# A minibinder against Bacteroides TraN

This site on TraN, a conjugative transposon protein from Bacteroides, mixes hydrophobic side chains with charged ones and exposed backbone. A binder has to cover the greasy parts while giving partners to any polar groups it buries. The structures here are modeled, so every effect on binding is a prediction rather than a measurement.

Target: MDYRQQPEAFVYEIGEKRPEKKANVILTDNIIPAGERDQVMSRVYNAKRGIFNKGIVRNKIVFSVNNLHIYDNLLLFTFEIENKSKLPYDIDYIRYYIIDKKTAKLTASQEVDQQALFSENYSPRIEGNGRMKYVIAFDKFTIPDEKVFRIEINEKNGGRHVLFDLENSDIVNVEDI

Starting 63-residue binder: MEEVKVIAFKDGDNYKAYEIVDEQFSNTKYNLTGAEFADLLEENDEELDDDDPFYLLLRRIRR

Here is the predicted structure of the unmutated complex.
């Protein structure tokens, strides 16, 4: 047993840009060789858009999922954020989690965060009239029928928060990359 | 004349537009020619970005 560091010490960057090589060193079953990873991420990023009906438009922020791909045991989401306002959009955090649909009189909902492994082209700031398309990878997961996968952005020092949900039907028809 | 919000995506020489309902994308789709899309850009005072997505106010005339 290795006592040096807690296992969580190997998970550095979630849903952020890739400024350092450390963000690519994650001790999971889904770590792939660095060269192959770069090729896969580039192919996913440049793939023709396949999802058009999932996203939100609020406070001049457009947030959507463009694609979902499977490679090995990875789920690879391509998201895009467009800031149609003149005011820069500074992202405090983006959460990716599974939560119950609000269909019953349950008071407490359990939120199960999905751990991002690595990303491509993410930046926490989108200038006025700017946009950002990024790819983010997760360990494979599925969505139970009574739950949704929620993607939620909170603005730093502001109130332009946005979220939208995906259901299992949005995931099961993905293409291998 | 009915007005709807759409988000439009390039589809070859044409465009697909998805209706925005309660701030969210929906499954309601409109097919637009390049000429119809150009008219919508002008009517909505939107600048054409290099790519997608486009957020437009679609003036819906009688179907």
């Amino acid at each position: 047993m290795d006592y040096r560091q807690q296992p969580e010490a190997f998970v550095y960057e979630i849903g952020e840009k890739r400024p350092e090589k450390k963000a690519n060193v994650i001790l999971t079953d889904n770590i792939i060789p660095a060269g192959e990873r770069d090729q896969v991420m580039s192919r996913v990023y440049n793939a023709k858009r396949g999802i058009f009906n999932k996203g939100i438009v609020r406070n001049k922020i457009v947030f959507s999922v463009n694609n979902l791909h499977i490679y090995d045991n990875l789920l690879l989401f391509t998201f895009e954020i467009e800031n149609k306002s003149k005011l820069p959009y500074d992202i405090d955090y983006i959460r990716y989690y599974i939560i119950d649909k609000k269909t019953a009189k349950l008071t407490a909902s359990q939120e199960v965060d999905q751990q991002a492994l690595f990303s491509e082209n993410y930046s926490p700031r989108i200038e006025g009239n700017g946009r950002m398309k990024y790819v983010i990878a997760f360990d494979k997961f599925t969505i139970p029928d009574e739950k949704v996968f929620r993607i939620e952005i909170n603005e730093k020092n502001g109130g332009r928060h946005v979220l939208f949900d995906l259901e299992n039907s949005d995931i099961v028809n993905v293409e291998d990359i | 004349m009915e007005e709807v919000k759409v988000i439009a995506f390039k589809d070859g020489d044409n465009y697909k537009a998805y209706e925005i309902v309660d701030e969210q994308f929906s499954n309601t789709k409109y097919n637009l020619t390049g000429a119809e899309f150009a008219d919508l850009l002008e009517e909505n005072d939107e600048e054409l970005d290099d790519d997608d997505p486009f957020y437009l106010l679609l003036r819906r005339i009688r179907r």

Each trial modifies the template, the best design so far. Target residues are marked TraN; all others are the binder's.

## The binder's loop and pairing strand

Trial 1 changes Phe54, a loop residue without steady target contact, to Tyr. Predicted effect on the binder's hold: tighter. Tyr54 has no steady partner either, so contacts do not explain the gain. It enters the template.

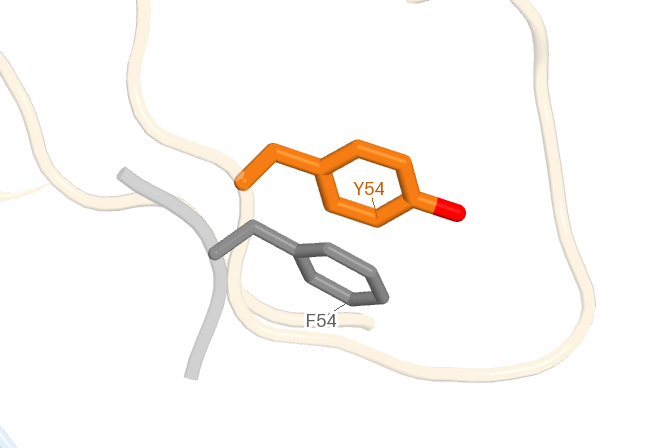
Phe54 to Tyr, with the old side chain gray and the new orange; target residues, blue in close-ups, are too distant to appear. The close-ups each come from a single predicted structure, whose polar contacts are dashed; the description keeps to bonds found in a majority of the models.

Trial 2 combines Phe25 to Val, Asp52 to Glu and Tyr55 to Ala. Phe25 lies across TraN Asn53 through Val57, Val62 and Ser64, pairing its strand backbone with TraN Gly55. Asp52 grazes TraN Arg131; Tyr55 touches TraN Val62 and Lys84 and hydrogen-bonds to TraN Glu82. Predicted call: far worse. No reliable complex emerges, plausibly because two broad rings are gone.

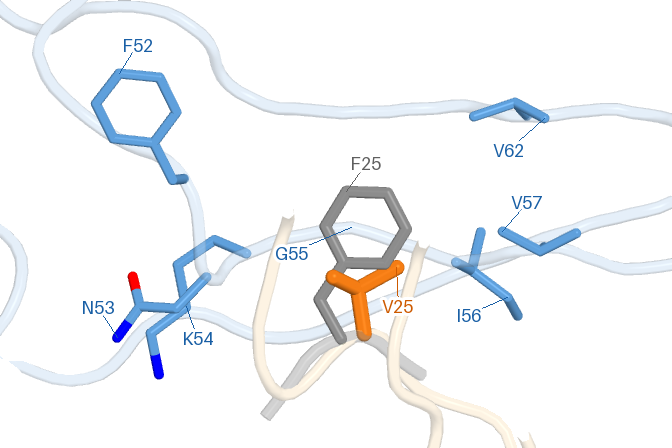
Phe25 to Val, with TraN Phe52 through Val57 and Val62.

Trial 3 makes three strand substitutions: Ile20 to Met, Gln24 to Asn and Tyr55 to Trp. Ile20 skims TraN Val57, Gln24 rests on TraN Ile56, and Tyr55 meets TraN Val62, Glu82 and Lys84. The variant is expected to gain affinity and becomes the template.

Flexible Met20 settles against TraN Val57, Asn24 makes only glancing contacts, and Trp55 has no steady partner. Pro53 now meets TraN Arg131, and Tyr54 touches TraN Val62 and hydrogen-bonds to TraN Glu82, while Phe25 leaves TraN Val57 and Val62. This repacking may explain the gain, but no single substitution can be credited.

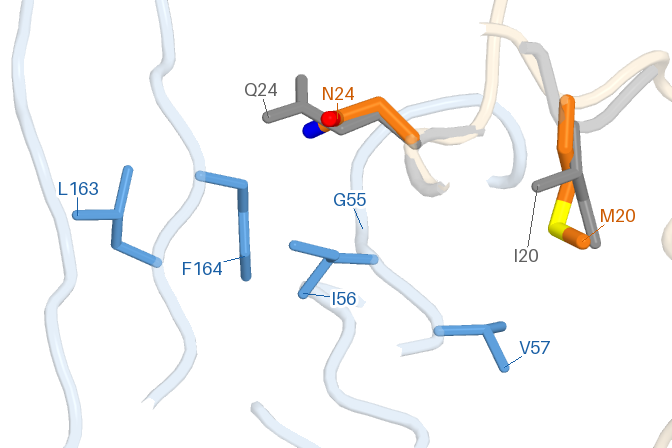
Gln24 to Asn and Ile20 to Met, with TraN Gly55, Ile56, Val57, Leu163 and Phe164.

## Along TraN Arg49 to Arg58

Trial 4 changes both Tyr18 and Phe25 to Leu. Tyr18, in the second strand, leans on TraN Phe52 and Asn53; Phe25 covers TraN Asn53 through Ile56 and Ser64. Affinity is estimated to be far below the template's. The binder's placement becomes uncertain; branched leucines may not reproduce flat aromatic packing.

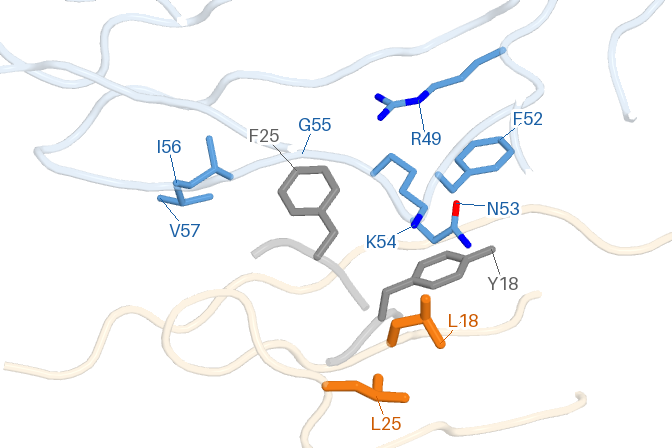
Phe25 to Leu and Tyr18 to Leu, overlaid on the template's pose, with TraN Arg49 and Phe52 through Val57.

Trial 5 joins Phe9 to Tyr, Phe25 to Leu and Asn27 to Trp. Phe9 contacts TraN Arg49 and Phe52, Phe25 lies over TraN Gly55, and loop residue Asn27 hydrogen-bonds to TraN Asn53. From what the model says, these likely diminish binding greatly. No dependable arrangement results; a lost ring, added bulk or the new hydroxyl could each contribute.

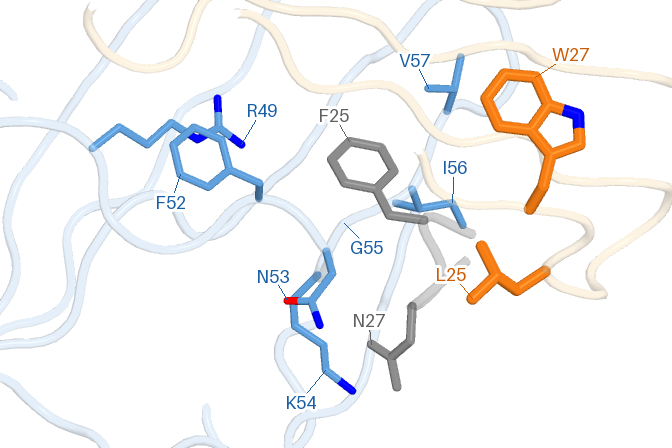
Phe25 to Leu and Asn27 to Trp, overlaid on the template's pose, with TraN Arg49 and Phe52 through Val57.

Trial 6 changes Tyr18, against TraN Phe52 and Asn53, to Arg, and Met20, against TraN Val57, to Phe. Compared with the template, this binder shows a large predicted loss of affinity. It cannot be placed reliably. Arginine may suit this basic region poorly, or rigid phenylalanine may not fit where methionine bends.

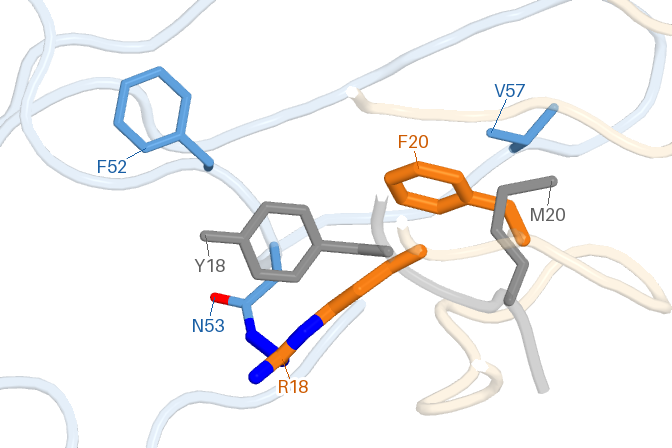
Tyr18 to Arg and Met20 to Phe, with TraN Phe52, Asn53 and Val57.

Trial 7 changes Glu23 to Asp and Phe25, over TraN Gly55, to Met. Loop residue Glu23 pairs its backbone with TraN Val57 and forms a salt bridge with TraN Arg58. Predicted effect on the hold: much looser. Both backbone bonds survive, but shorter Asp23 loses the bridge, Met25 misses TraN Ile56, and Pro53 and Tyr54 disengage. New Trp55 packing apparently cannot compensate.

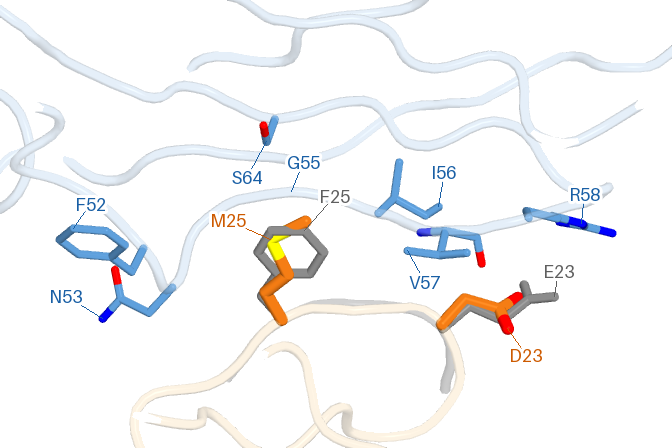
Phe25 to Met and Glu23 to Asp, with TraN Gly55 through Arg58 and Ser64.

## Around TraN Val62, Glu82 and Phe52

Trial 8 combines Ala8 to Val, Asn27 to Ser and Tyr54 to Phe. Ala8 has no steady partner, Asn27 bonds to TraN Asn53, and Tyr54 engages TraN Val62 and Glu82. Computed call: far worse. The complex is uncertain, though removing the Tyr54 hydroxyl reverses trial 1, and serine may fall short of TraN Asn53.

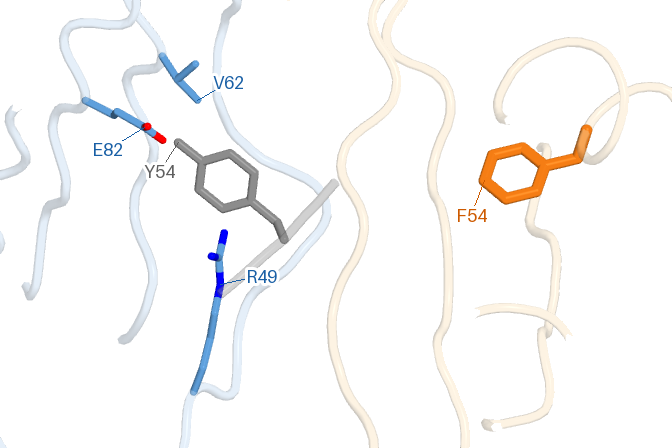
Tyr54 to Phe, overlaid on the template's pose, with TraN Arg49, Val62 and Glu82.

Trial 9 makes Met20 to Tyr, Phe25 to Tyr and Tyr54 to Asn, at contacts with TraN Val57, Gly55 and Glu82 respectively. The variant is expected to lose much affinity. Tyr20 and Asn54 retain their predecessors' partners, but Tyr25 only brushes TraN Gly55, losing the backbone bond, and Asn27 releases TraN Asn53. Disrupted strand pairing probably outweighs new contacts elsewhere, and Asp52 also approaches the like-charged TraN Glu82.

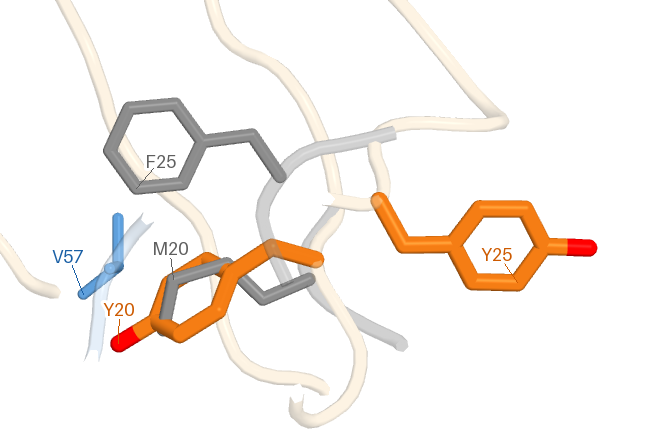
Phe25 to Tyr and Met20 to Tyr near TraN Val57, with the template overlaid on the new pose.

Trial 10 changes only Phe9, which reaches from the first strand to TraN Arg49 and Phe52, to Tyr. Estimated affinity is far lower than the template's. No convincing complex forms, suggesting that the added hydroxyl lacks room or is costly to bury.

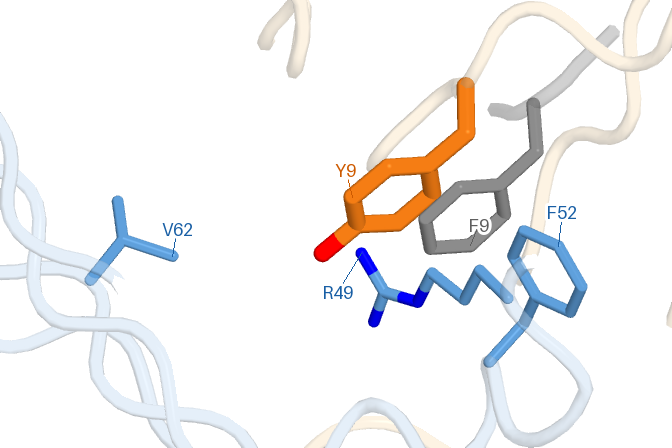
Phe9 to Tyr, with TraN Arg49, Phe52 and Val62.

Trial 11 combines Lys16 to Leu, Asn24 to Gln and Asn27 to Asp. Lys16 rests on TraN Phe52, Asn24 grazes TraN Gly55, Ile56, Leu163 and Phe164, and Asn27 bonds to TraN Asn53. By the model, these likely diminish binding sharply. Leu16 and Asp27 keep those partners and Gln24 meets TraN Ile56, so local contacts explain little. The cost may lie with Pro53 and Tyr54, which lose theirs.

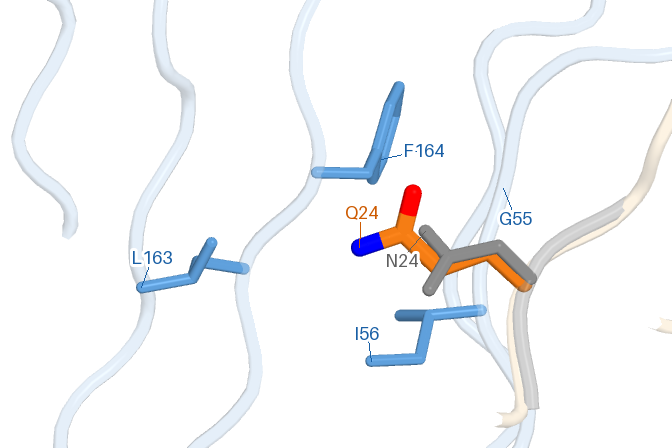
Asn24 to Gln, with TraN Gly55, Ile56, Leu163 and Phe164.

## The TraN arginines and their surroundings

Trial 12 changes Phe9, on TraN Arg49 and Phe52, to Gln, and Pro53, on TraN Arg131, to Lys. Against the template, the binder shows a large computed loss of affinity. Its position is unresolved. Glutamine gives up aromatic packing and lysine may repel the arginine; either could matter.

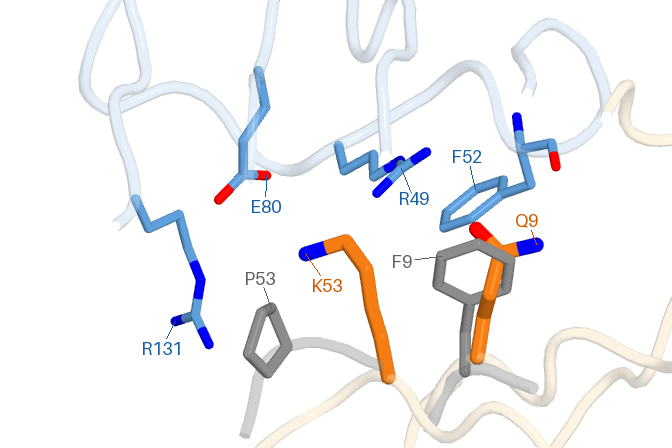
Pro53 to Lys and Phe9 to Gln, overlaid on the template's pose, with TraN Arg49, Phe52, Glu80 and Arg131.

Trial 13 changes Glu23, the salt-bridge partner of TraN Arg58, to Met. Predicted effect on the hold: far looser. No trustworthy placement remains. Methionine has similar reach but no charge, which points to the carboxylate as the important feature.

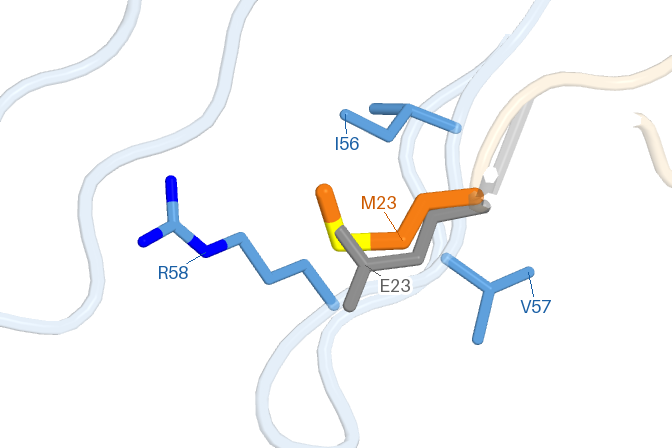
Glu23 to Met, with TraN Ile56, Val57 and Arg58.

Trial 14 changes Phe25, spread over TraN Asn53 through Ile56 and Ser64, to Asn. Modeled call: far worse. The binder finds no clear seat, probably because a small polar amide cannot replace the ring's broad packing surface.

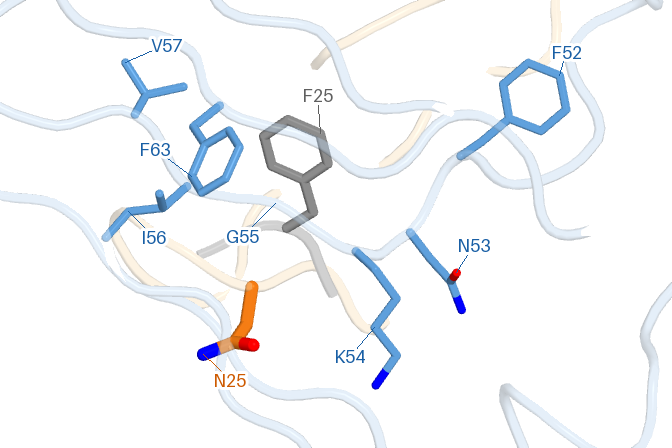
Phe25 to Asn, overlaid on the template's pose, with TraN Phe52 through Val57 and Phe63.

Trial 15 makes Tyr18 to Trp, Glu23 to Lys and Pro53 to Thr, at contacts with TraN Phe52, Arg58 and Arg131 respectively. The variant is predicted to lose affinity heavily. Its contacts cannot be read reliably. Charge reversal beside TraN Arg58 is a plausible cause, although it is not isolated.

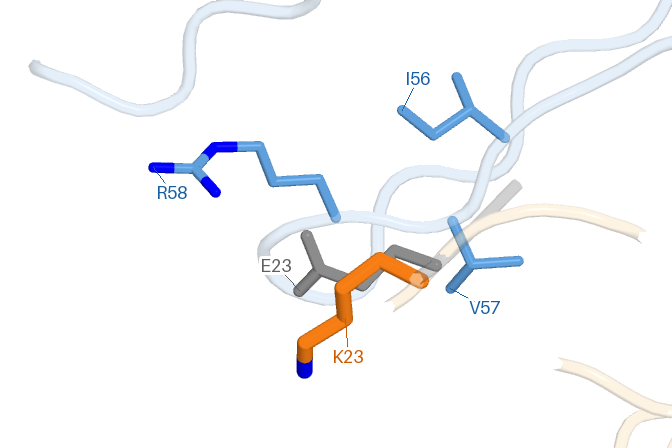
Glu23 to Lys, with TraN Ile56, Val57 and Arg58.

Trial 16 changes loop residue Asp52 to His and strand residue Leu58 to Asn; neither steadily touches the target in the template. Affinity is estimated to be higher, and both substitutions are kept. His52 lies against TraN Glu82 and hydrogen-bonds to it, while Asn58 has no steady partner. Replacing an acid with a hydrogen-bond donor near a carboxylate plausibly helps, but Asn58 may also contribute.

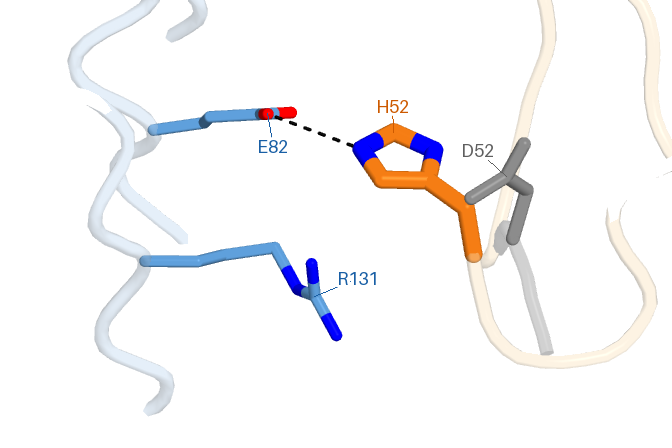
Asp52 to His, with TraN Glu82 and Arg131.

## The whole interface

The best design comes from trial 16 and is predicted to bind far better than the start. It carries Ile20 to Met, Gln24 to Asn, Asp52 to His, Phe54 to Tyr, Tyr55 to Trp and Leu58 to Asn.

Final sequence: MEEVKVIAFKDGDNYKAYEMVDENFSNTKYNLTGAEFADLLEENDEELDDDHPYWLLNRRIRR

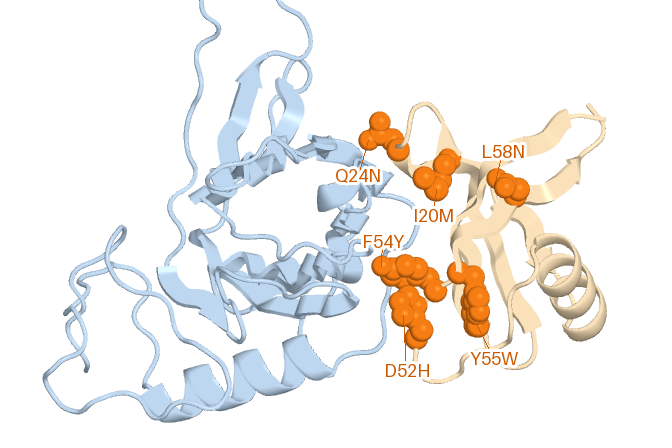
The final complex, with TraN pale blue, the binder pale orange and side chains that differ from the start as orange spheres.

The predictions favor backbone pairing with TraN Gly55 and Val57, supported by a plain aromatic ring at binder position 25 and an acid at 23 long enough to reach TraN Arg58. They also favor Phe9 against TraN Arg49 and Phe52, and Tyr54, which ends up bonded to TraN Glu82. Single substitutions support all four choices.

Evidence from combined substitutions is less direct, but favors aromatic Tyr18 on TraN Phe52, flexible Met20 on TraN Val57, the Asn27 amide by TraN Asn53, Pro53 on TraN Arg131, and a donor such as His52 near TraN Glu82. The predictions argue against smaller or more polar side chains at binder positions 9 and 25, loss of the charge at 23, and changes that pull Pro53 and Tyr54 off the target.